# Reading an antibody interface on a DUF5655 protein

A tyrosine, the first of three consecutive aromatic residues along one strand, is the landmark of this site. The target is a DUF5655 domain-containing protein from unclassified Deltaproteobacteria, and the binder is an antibody Fv. Every structure and outcome here is computed, and none is measured.

Target sequence: MAKAQLIYYFKDYLNDEHYVLEQKIYKVEDLDKFPDGIKYSLILFDRKSKNKVLMDNHHPKSHHVHVGDKEFEYHFTNEPKLMQDFKKFVYQYMGVKL

Starting design: VH: EVKLVESGGGLVKPGGSLKLSCAASGFTFSSYQMSWVRQTADKRLEWVASINIEDMIQYSGSVKGRFTISRDIARNILYLQMSSLRSEDTAMYYCAREEVGLLAFDHWGQGTLVTVSS VL: DVVVTQTPLSLPVSLGDQASISCRSSEVPEDFSDIIYFEWYLQKPGQSPKLLIYKVSNRAPGVPDRFSGSGSGTDFTLKISRVEAEDLGVYYCFDKWASPKKFGGGTKLEIK

Computed backbone of the complex, before any changes:
């Protein structure tokens, strides 16, 4: 794997372990696969319903938001906005305030 | 030459308060996650609290609501404000750092002893 | 809550012996990546704990190759191929993915 450096990580269990929050951000050198120089996975997972909000940009897919079994394109700008948007999607689709 | 030096431990009565400090040097303090880990007299280790590079905070259930972790990036100091202390809080308190890429306690301080006794 | 069970509690050895220490977590955490955050620490008498192994099997800088870590799921093992005097002390596993994050109870490696 070409240089992928983890630059942010956070994992916690929320609301008496009802939800699992995991956030990972990597700086990556392979700009052909990751034009923005960043690879990420941000998830809030409901352990009871198995619902989730997932934002990721795994190759070959570009930036996406997954809500349950649905998937939408995400317009990436920068890491701070990404984190803000994740909080908004989580609140909108799961009712959890991060 | 990474150094972590804890201070502020001492003897306190149940219900009392203490504030621990951990002075850090030899690394870019703002770039590392910091944690408190304690060791009781029976040598068991217990994770207490963590604060990450974005000030996201976690507490163990045993201290949540009573302890507050914080940091002063300008002074390179990690804090633990302890309130409503109980006898079971008696322990050696270690400050530890985590490099984001390792996500492991790669450096520990020497510890500061907190004794909660009537 | 997750329970992390570490065995044995005491491990008497002769110098040069192979030693094996086990940890078991009571459940497999939800895994959204291929990385398992499971660690091993050694605390020598009068010292703070020191990192030996991170992410199951990676040796920390300066740790000799006679130390190896392995495991998956709920079961994790630390092996020492030939015990030396500087290896004596108490070993702790740490399950960073557990809720709450949990150290094992410790294994004292000591001379027979």
């Amino acid at each position: 794997m070409a240089k992928a450096q983890l630059i942010y990580y956070f994992k916690d269990y929320l609301n008496d372990e009802h939800y699992v929050l995991e956030q990972k951000i990597y700086k990556v050198e392979d700009l052909d696969k990751f034009p923005d120089g960043i690879k990420y996975s941000l998830i809030l997972f409901d352990r009871k319903s198995k619902n989730k909000v997932l934002m990721d940009n795994h190759h070959p897919k570009s930036h996406h938001v997954h809500v349950g079994d649905k998937e939408f394109e995400y317009h990436f700008t920068n890491e701070p906005k990404l984190m803000q948007d994740f909080k908004k999607f989580v609140y909108q689709y799961m009712g959890v305030k991060l | 030459e990474v150094k972590l030096v804890e201070s502020g431990g001492g003897l306190v009565k149940p219900g009392g308060s203490l504030k621990l400090s951990c002075a850090a040097s030899g690394f870019t303090f703002s770039s590392y996650q910091m944690s408190w880990v304690r060791q009781t007299a029976d040598k068991r280790l217990e994770w207490v609290a963590s604060i990450n590079i974005e000030d996201m905070i976690q507490y163990s259930g045993s201290v949540k609501g009573r302890f507050t972790i914080s940091r002063d990036i300008a002074r390179n100091i990690l804090y633990l404000q302890m309130s409503s202390l109980r006898s079971e809080d008696t322990a050696m308190y270690y400050c530890a750092r985590e490099e984001v890429g390792l996500l492991a306690f790669d450096h520990w301080g020497q510890g500061t002893l907190v004794t909660v006794s009537s | 809550d997750v329970v992390v069970t570490q065995t044995p509690l005491s491990l008497p050895v002769s110098l040069g012996d192979q030693a094996s220490i086990s940890c078991r977590s009571s459940e497999v955490p939800e895994d959204f990546s291929d990385i398992i955050y499971f660690e091993w620490y050694l605390q020598k008498p009068g010292q703070s704990p020191k990192l030996l192994i991170y992410k199951v099997s990676n040796r920390a800088p300066g740790v000799p190759d006679r130390f190896s870590g392995s495991g998956s799921g709920t079961d994790f093992t630390l092996k020492i191929s030939r015990v030396e005097a500087e290896d004596l002390g108490v070993y702790y596993c740490f399950d960073k993915w557990a809720s709450p994050k949990k150290f094992g109870g410790g294994t004292k490696l000591e001379i027979k």

Numbering is sequential along each chain. Binder residues are marked VH or VL, and unmarked residues belong to the target. Each candidate is made from, and compared with, the working design, the best so far.

At the start, CDR-H2 meets that tyrosine, Tyr8, and nearby Phe10. CDR-H3 covers Leu6 through Tyr9, CDR-L3 reaches Lys11 and Tyr13, and CDR-L1 extends across neighboring strands.

## 1. VH E54V, M56I and L103D

With VH E54V, M56I and L103D, the candidate ranks far worse. The original side chains rest on Tyr8, Phe10 and the Leu6/Tyr9 pair, respectively. No reliable pose emerges for the variant. A charge against Leu6 may be costly, but the edits cannot be separated.

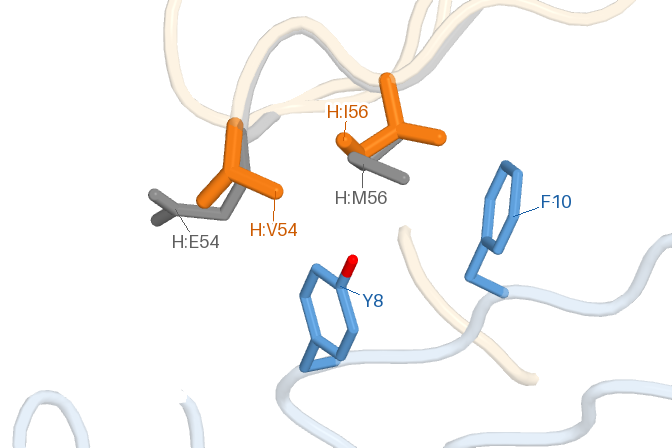
VH M56I and E54V overlaid on the earlier pose near Tyr8 and Phe10, with old side chains gray, new ones orange and target residues blue. Here and below, any dashes link polar atoms that lie close in one sampled model; some don't hold up in repeat predictions, and the text doesn't count them.

## 2. VH E54M

VH E54M underperforms in silico. Methionine lies against Tyr8 just as glutamate does, so the contacts leave the loss unexplained.

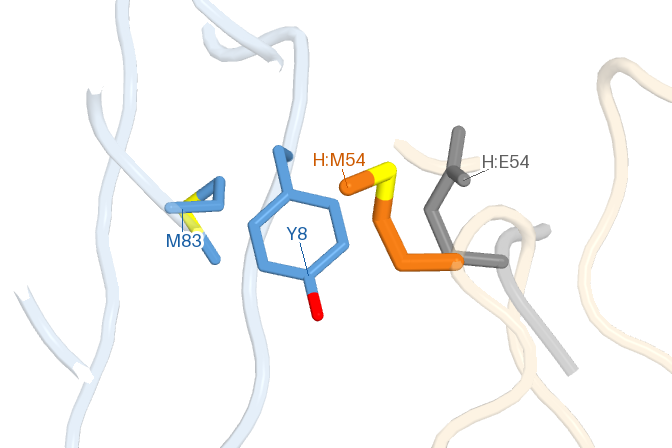
VH E54M beside Tyr8 and Met83.

## 3. VH G101L with VL F32Y and S99Y

Combining VH G101L with VL F32Y and S99Y brings a large predicted loss. In the working design, VH Gly101 grazes Leu6, VL Phe32 nestles among Val20, Glu22, Ile43 and Phe45, and VL Ser99 touches Tyr13 and hydrogen-bonds to Glu17. All three replacements add bulk, so crowding might explain why the variant has no dependable pose.

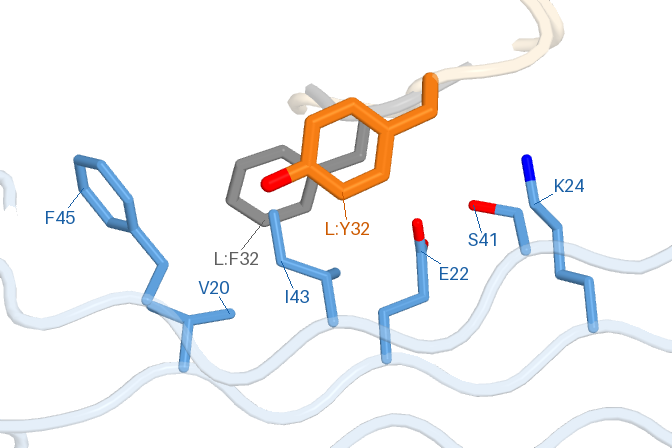
VL F32Y overlaid on the earlier pose, among Val20, Glu22, Lys24, Ser41, Ile43 and Phe45.

## 4. VH I53R and M56F with VL A98P

The set of VH I53R, VH M56F and VL A98P ranks better and becomes the working design. VH Arg53 keeps isoleucine's contact with Tyr8. Where methionine meets only Phe10, VH Phe56 also reaches Gln23, Lys87 and Leu98. VL Pro98 settles against Lys11 and Asp12, whereas alanine merely brushes Tyr13.

Elsewhere, VL Asp31 gains a salt bridge to Lys11 and a hydrogen bond to Tyr13, and VH Glu54 reaches Met83. The broad aromatic contact is a plausible contributor, though the credit belongs to the set.

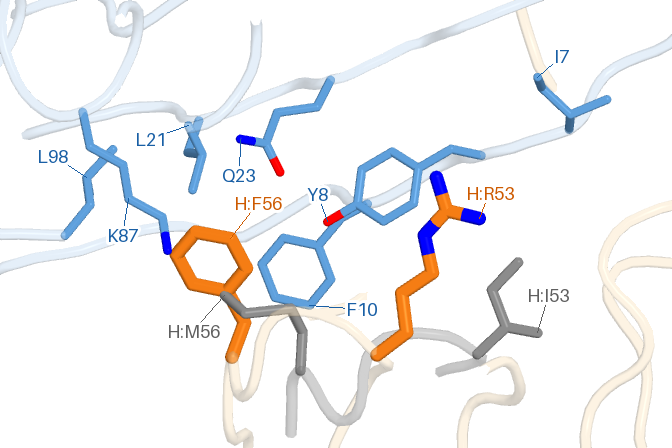
VH M56F and I53R with Ile7, Tyr8, Phe10, Leu21, Gln23, Lys87 and Leu98.

## 5. VH G101S

VH G101S leaves the ranking essentially unchanged and is not kept. Serine, like glycine, only skims Leu6.

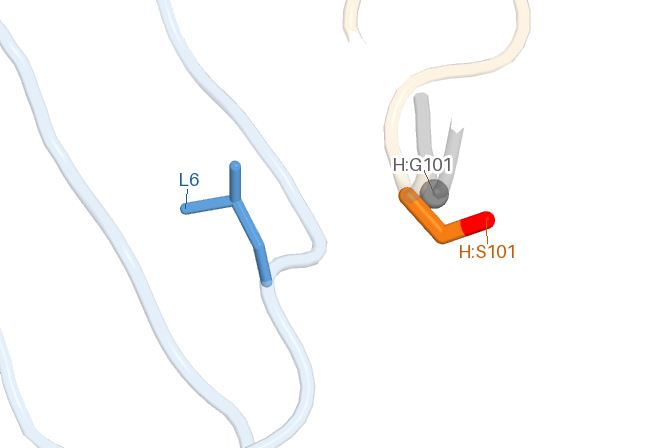
VH G101S next to Leu6.

## 6. VL D31E

VL D31E is predicted to weaken binding. Aspartate's bonds to Lys11 and Tyr13 disappear, and glutamate finds no lasting partner. Other contacts shift too, with VH Phe56 leaving Gln23 and Lys87. The charge is the same, so the extra methylene presumably fits poorly in this version of the loop.

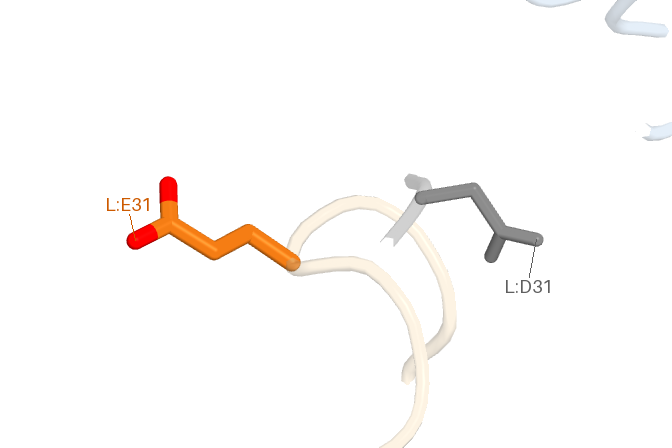
VL D31E, with the old binder overlaid on the new pose and no target residue near enough to draw.

## 7. VH N52S and L103N with VL S99G

For VH N52S, VH L103N and VL S99G, the predicted effect is strongly negative. VH Asn52 normally hydrogen-bonds to Tyr8 and touches Phe10, VH Leu103 covers Leu6 and Tyr9, and VL Ser99 meets Tyr13. Smaller or more polar replacements may give up too much of this, and the variant cannot be placed with confidence.

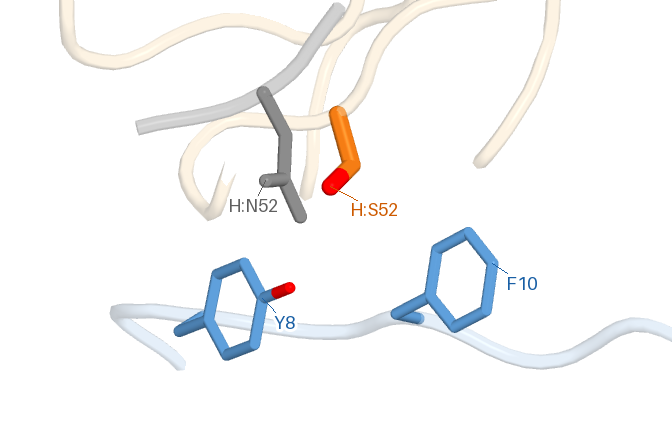
VH N52S near Tyr8 and Phe10.

## 8. VH E54M

On the current working design, VH E54M ranks about level and is not adopted. Either side chain lies against Tyr8 and Met83, and VH Phe56 now touches Met83 too. The same edit is a loss in candidate 2, so its effect appears to depend on its surroundings.

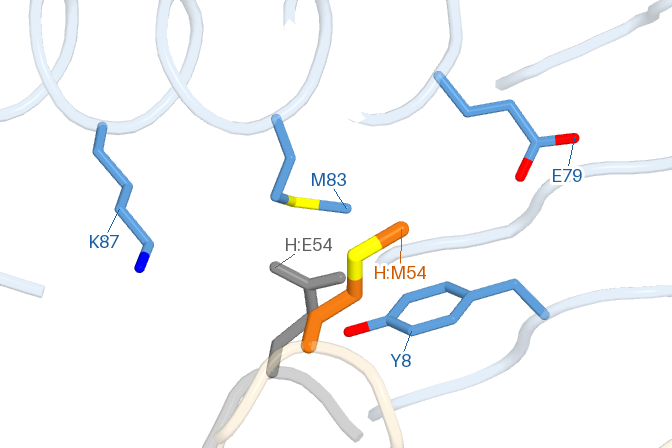
VH E54M with Tyr8, Glu79, Met83 and Lys87.

## 9. VL Y37F

VL Y37F yields a predicted gain and is carried forward. Removing the hydroxyl sacrifices a hydrogen bond to Tyr9, but the ring stays against that residue and also meets Leu6. The gain comes despite lost salt bridges from VL Asp31 to Lys11 and VL Asp34 to Lys24. This single edit suggests that the Leu6/Tyr9 surface prefers a nonpolar ring here.

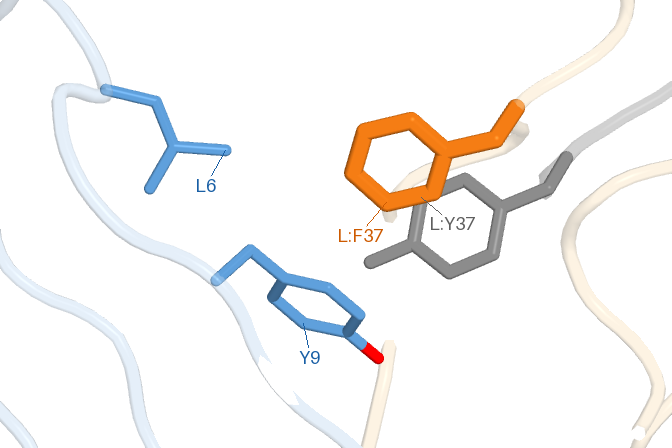
VL Y37F beside Leu6 and Tyr9.

## 10. VH F56I and L103Y with VL F32Y and F37D

Together, VH F56I and L103Y and VL F32Y and F37D underperform badly in silico. They alter the packing around Phe10, on Leu6, beside Ile43 and Phe45, and against Tyr9, and no trustworthy pose remains. Shrinking VH Phe56 or putting a charge at VL 37 could each contribute.

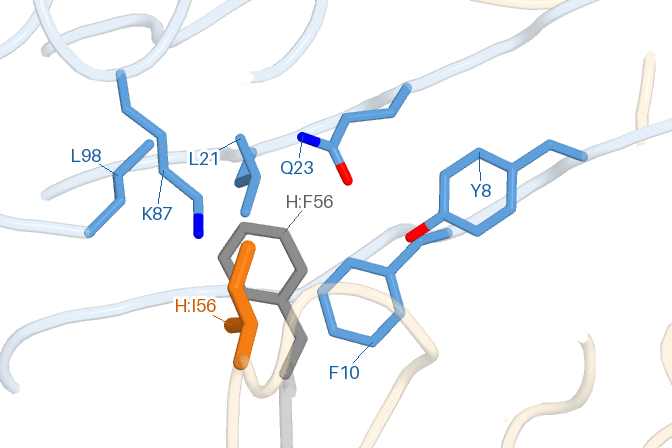
VH F56I with Tyr8, Phe10, Leu21, Gln23, Lys87 and Leu98.

## 11. VH G101F and L103W with VL F32R

The candidate carrying VH G101F, VH L103W and VL F32R ranks worse. VH Phe101 now leans on Gln5. VH Trp103 extends leucine's Leu6 contact along the strand to Tyr9 and hydrogen-bonds to the Leu6 backbone. VL Arg32, however, abandons the patch of Val20, Glu22, Ile43 and Phe45 and hardly reaches Lys11. Uncovering that largely nonpolar patch may outweigh the new CDR-H3 contacts.

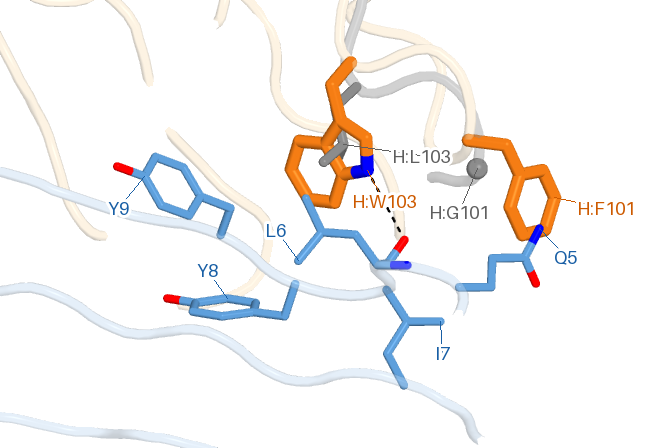
VH L103W and G101F along Gln5, Leu6, Ile7, Tyr8 and Tyr9.

## 12. VH G101S

This time VH G101S gives a predicted loss. Both residues only graze Gln5 and Leu6, and VL Asp31 even regains its salt bridge to Lys11. The contacts do not account for the difference from candidate 5.

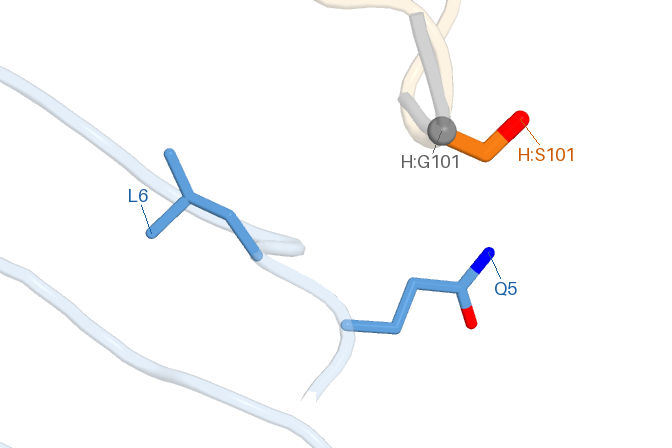
VH G101S near Gln5 and Leu6.

## 13. VH E54D, I57W and G101Q with VL S33A

VH E54D, I57W and G101Q, joined by VL S33A, are predicted to weaken binding greatly. The edits shorten the side chain on Tyr8 and Met83, enlarge residues that lightly touch Asp12 and Gln5/Leu6, and replace a serine whose backbone bonds to Glu22. Without a credible pose, the cause stays open.

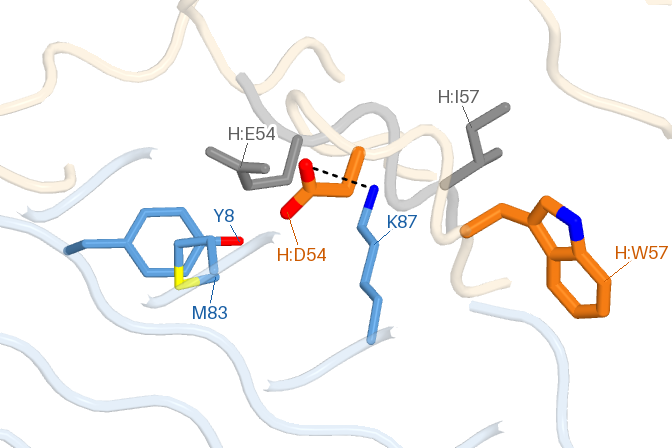
VH E54D and I57W with Tyr8, Met83 and Lys87.

## 14. VH F29I and E54M with VL D31E and S99P

Adding VH F29I and E54M and VL D31E and S99P outperforms the working design in silico, and all four are kept. VH Met54 retains Tyr8 and Met83 and extends to Glu79, where a glutamate would face a like charge. VL Glu31 keeps a backbone hydrogen bond to Lys11 and trades the Tyr13 bond for a salt bridge to Arg47.

VL Pro99 rests on Lys11, whereas serine only brushes Asp12. VH 29 has no stable target contact before or after. Neither VH E54M nor VL D31E helps when tried alone on earlier designs, so context probably matters.

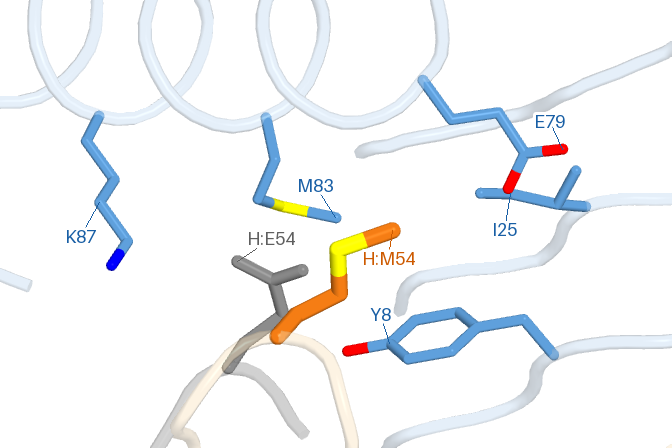
VH E54M among Tyr8, Ile25, Glu79, Met83 and Lys87.

## 15. VH Q58S with VL F32Y, W97F and P99E

The predicted effect of VH Q58S with VL F32Y, W97F and P99E is sharply negative. VH Ser58 loses glutamine's hydrogen bond to the Lys11 backbone and its packing on Phe10 and Asp12. VL Tyr32 moves from the Ile43/Phe45 patch to Leu6, Tyr9 and Lys24.

VL Phe97 keeps Tyr9 but lets go of Phe10 and Lys11, and VL Glu99 scarcely touches Lys11. VL Glu31 also loses its bonds to Lys11 and Arg47. The loss likely reflects this widespread loosening.

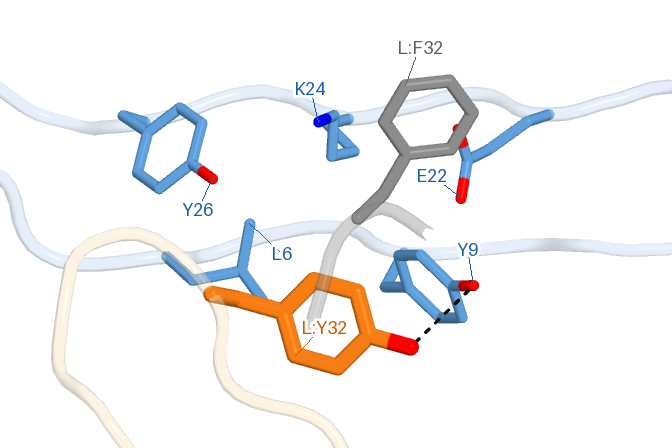
VL F32Y, with the old binder overlaid on the new pose, near Leu6, Tyr9, Glu22, Lys24 and Tyr26.

## 16. VH R53K and F56M with VL P99A

With VH R53K, VH F56M and VL P99A, the design ranks worse. VH Lys53 stays on Tyr8 but lacks arginine's salt bridge to Glu79. VH Met56 holds only Phe10, giving up Leu21, Gln23, Met83, Lys87 and Leu98, and VL Ala99 makes only glancing contacts around Lys11. The contraction at VH 56 mirrors candidate 4, which supports a role for the ring without isolating it.

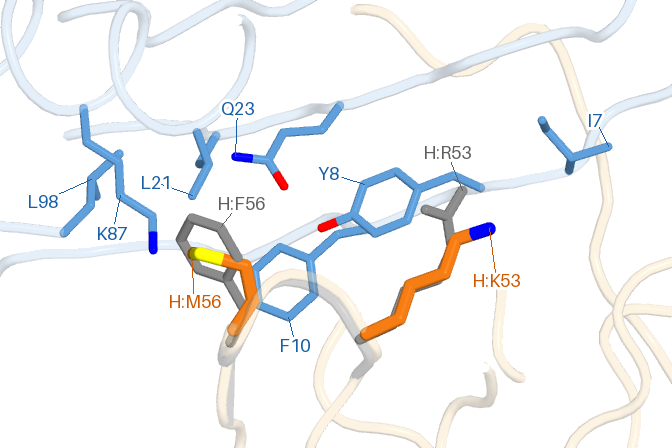
VH F56M and R53K with Ile7, Tyr8, Phe10, Leu21, Gln23, Lys87 and Leu98.

## What this target wants

Candidate 14 is the best design overall. It ranks far better than the start and has a confidently predicted interface. It carries VH F29I, I53R, E54M and M56F, and VL D31E, Y37F, A98P and S99P.

Final design: VH: EVKLVESGGGLVKPGGSLKLSCAASGFTISSYQMSWVRQTADKRLEWVASINRMDFIQYSGSVKGRFTISRDIARNILYLQMSSLRSEDTAMYYCAREEVGLLAFDHWGQGTLVTVSS VL: DVVVTQTPLSLPVSLGDQASISCRSSEVPEEFSDIIFFEWYLQKPGQSPKLLIYKVSNRAPGVPDRFSGSGSGTDFTLKISRVEAEDLGVYYCFDKWPPPKKFGGGTKLEIK

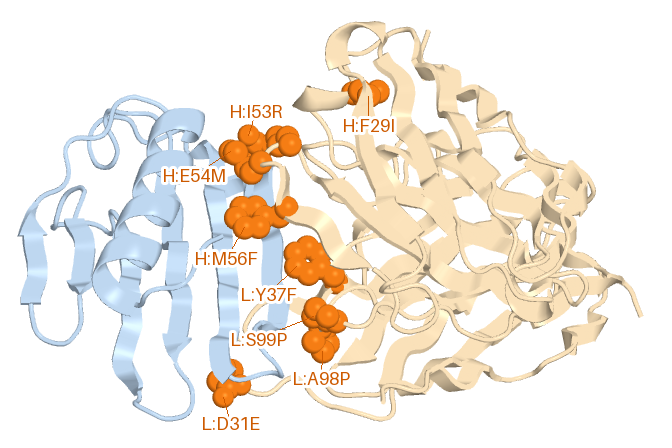
The final complex, with the target pale blue, the binder pale orange and side chains that differ from the start as orange spheres.

The predictions favor nonpolar rings on three surfaces: VH Phe56 between Phe10 and the helix bearing Met83 and Lys87, VL Phe32 on Val20, Ile43 and Phe45, and VL Phe37 on Leu6 and Tyr9. Only VL Phe37 is supported by an isolated edit.

Around Tyr8, the favored design uses VH Asn52 for a hydrogen bond, VH Arg53 to pair with Glu79, and the long, neutral VH Met54. VH Gln58 bonds to the Lys11 backbone, while VL Trp97 and Pro99 pack against that lysine. Acidic residues at VL 30, 31 and 34 complement Arg47 and Lys24.

The predictions argue against shrinking VH Phe56 or Gln58, replacing VL Phe32 even with tyrosine, or putting polar side chains at VH 103, although these warnings all come from combined edits. Enlarging VH Gly101 never brings a predicted gain.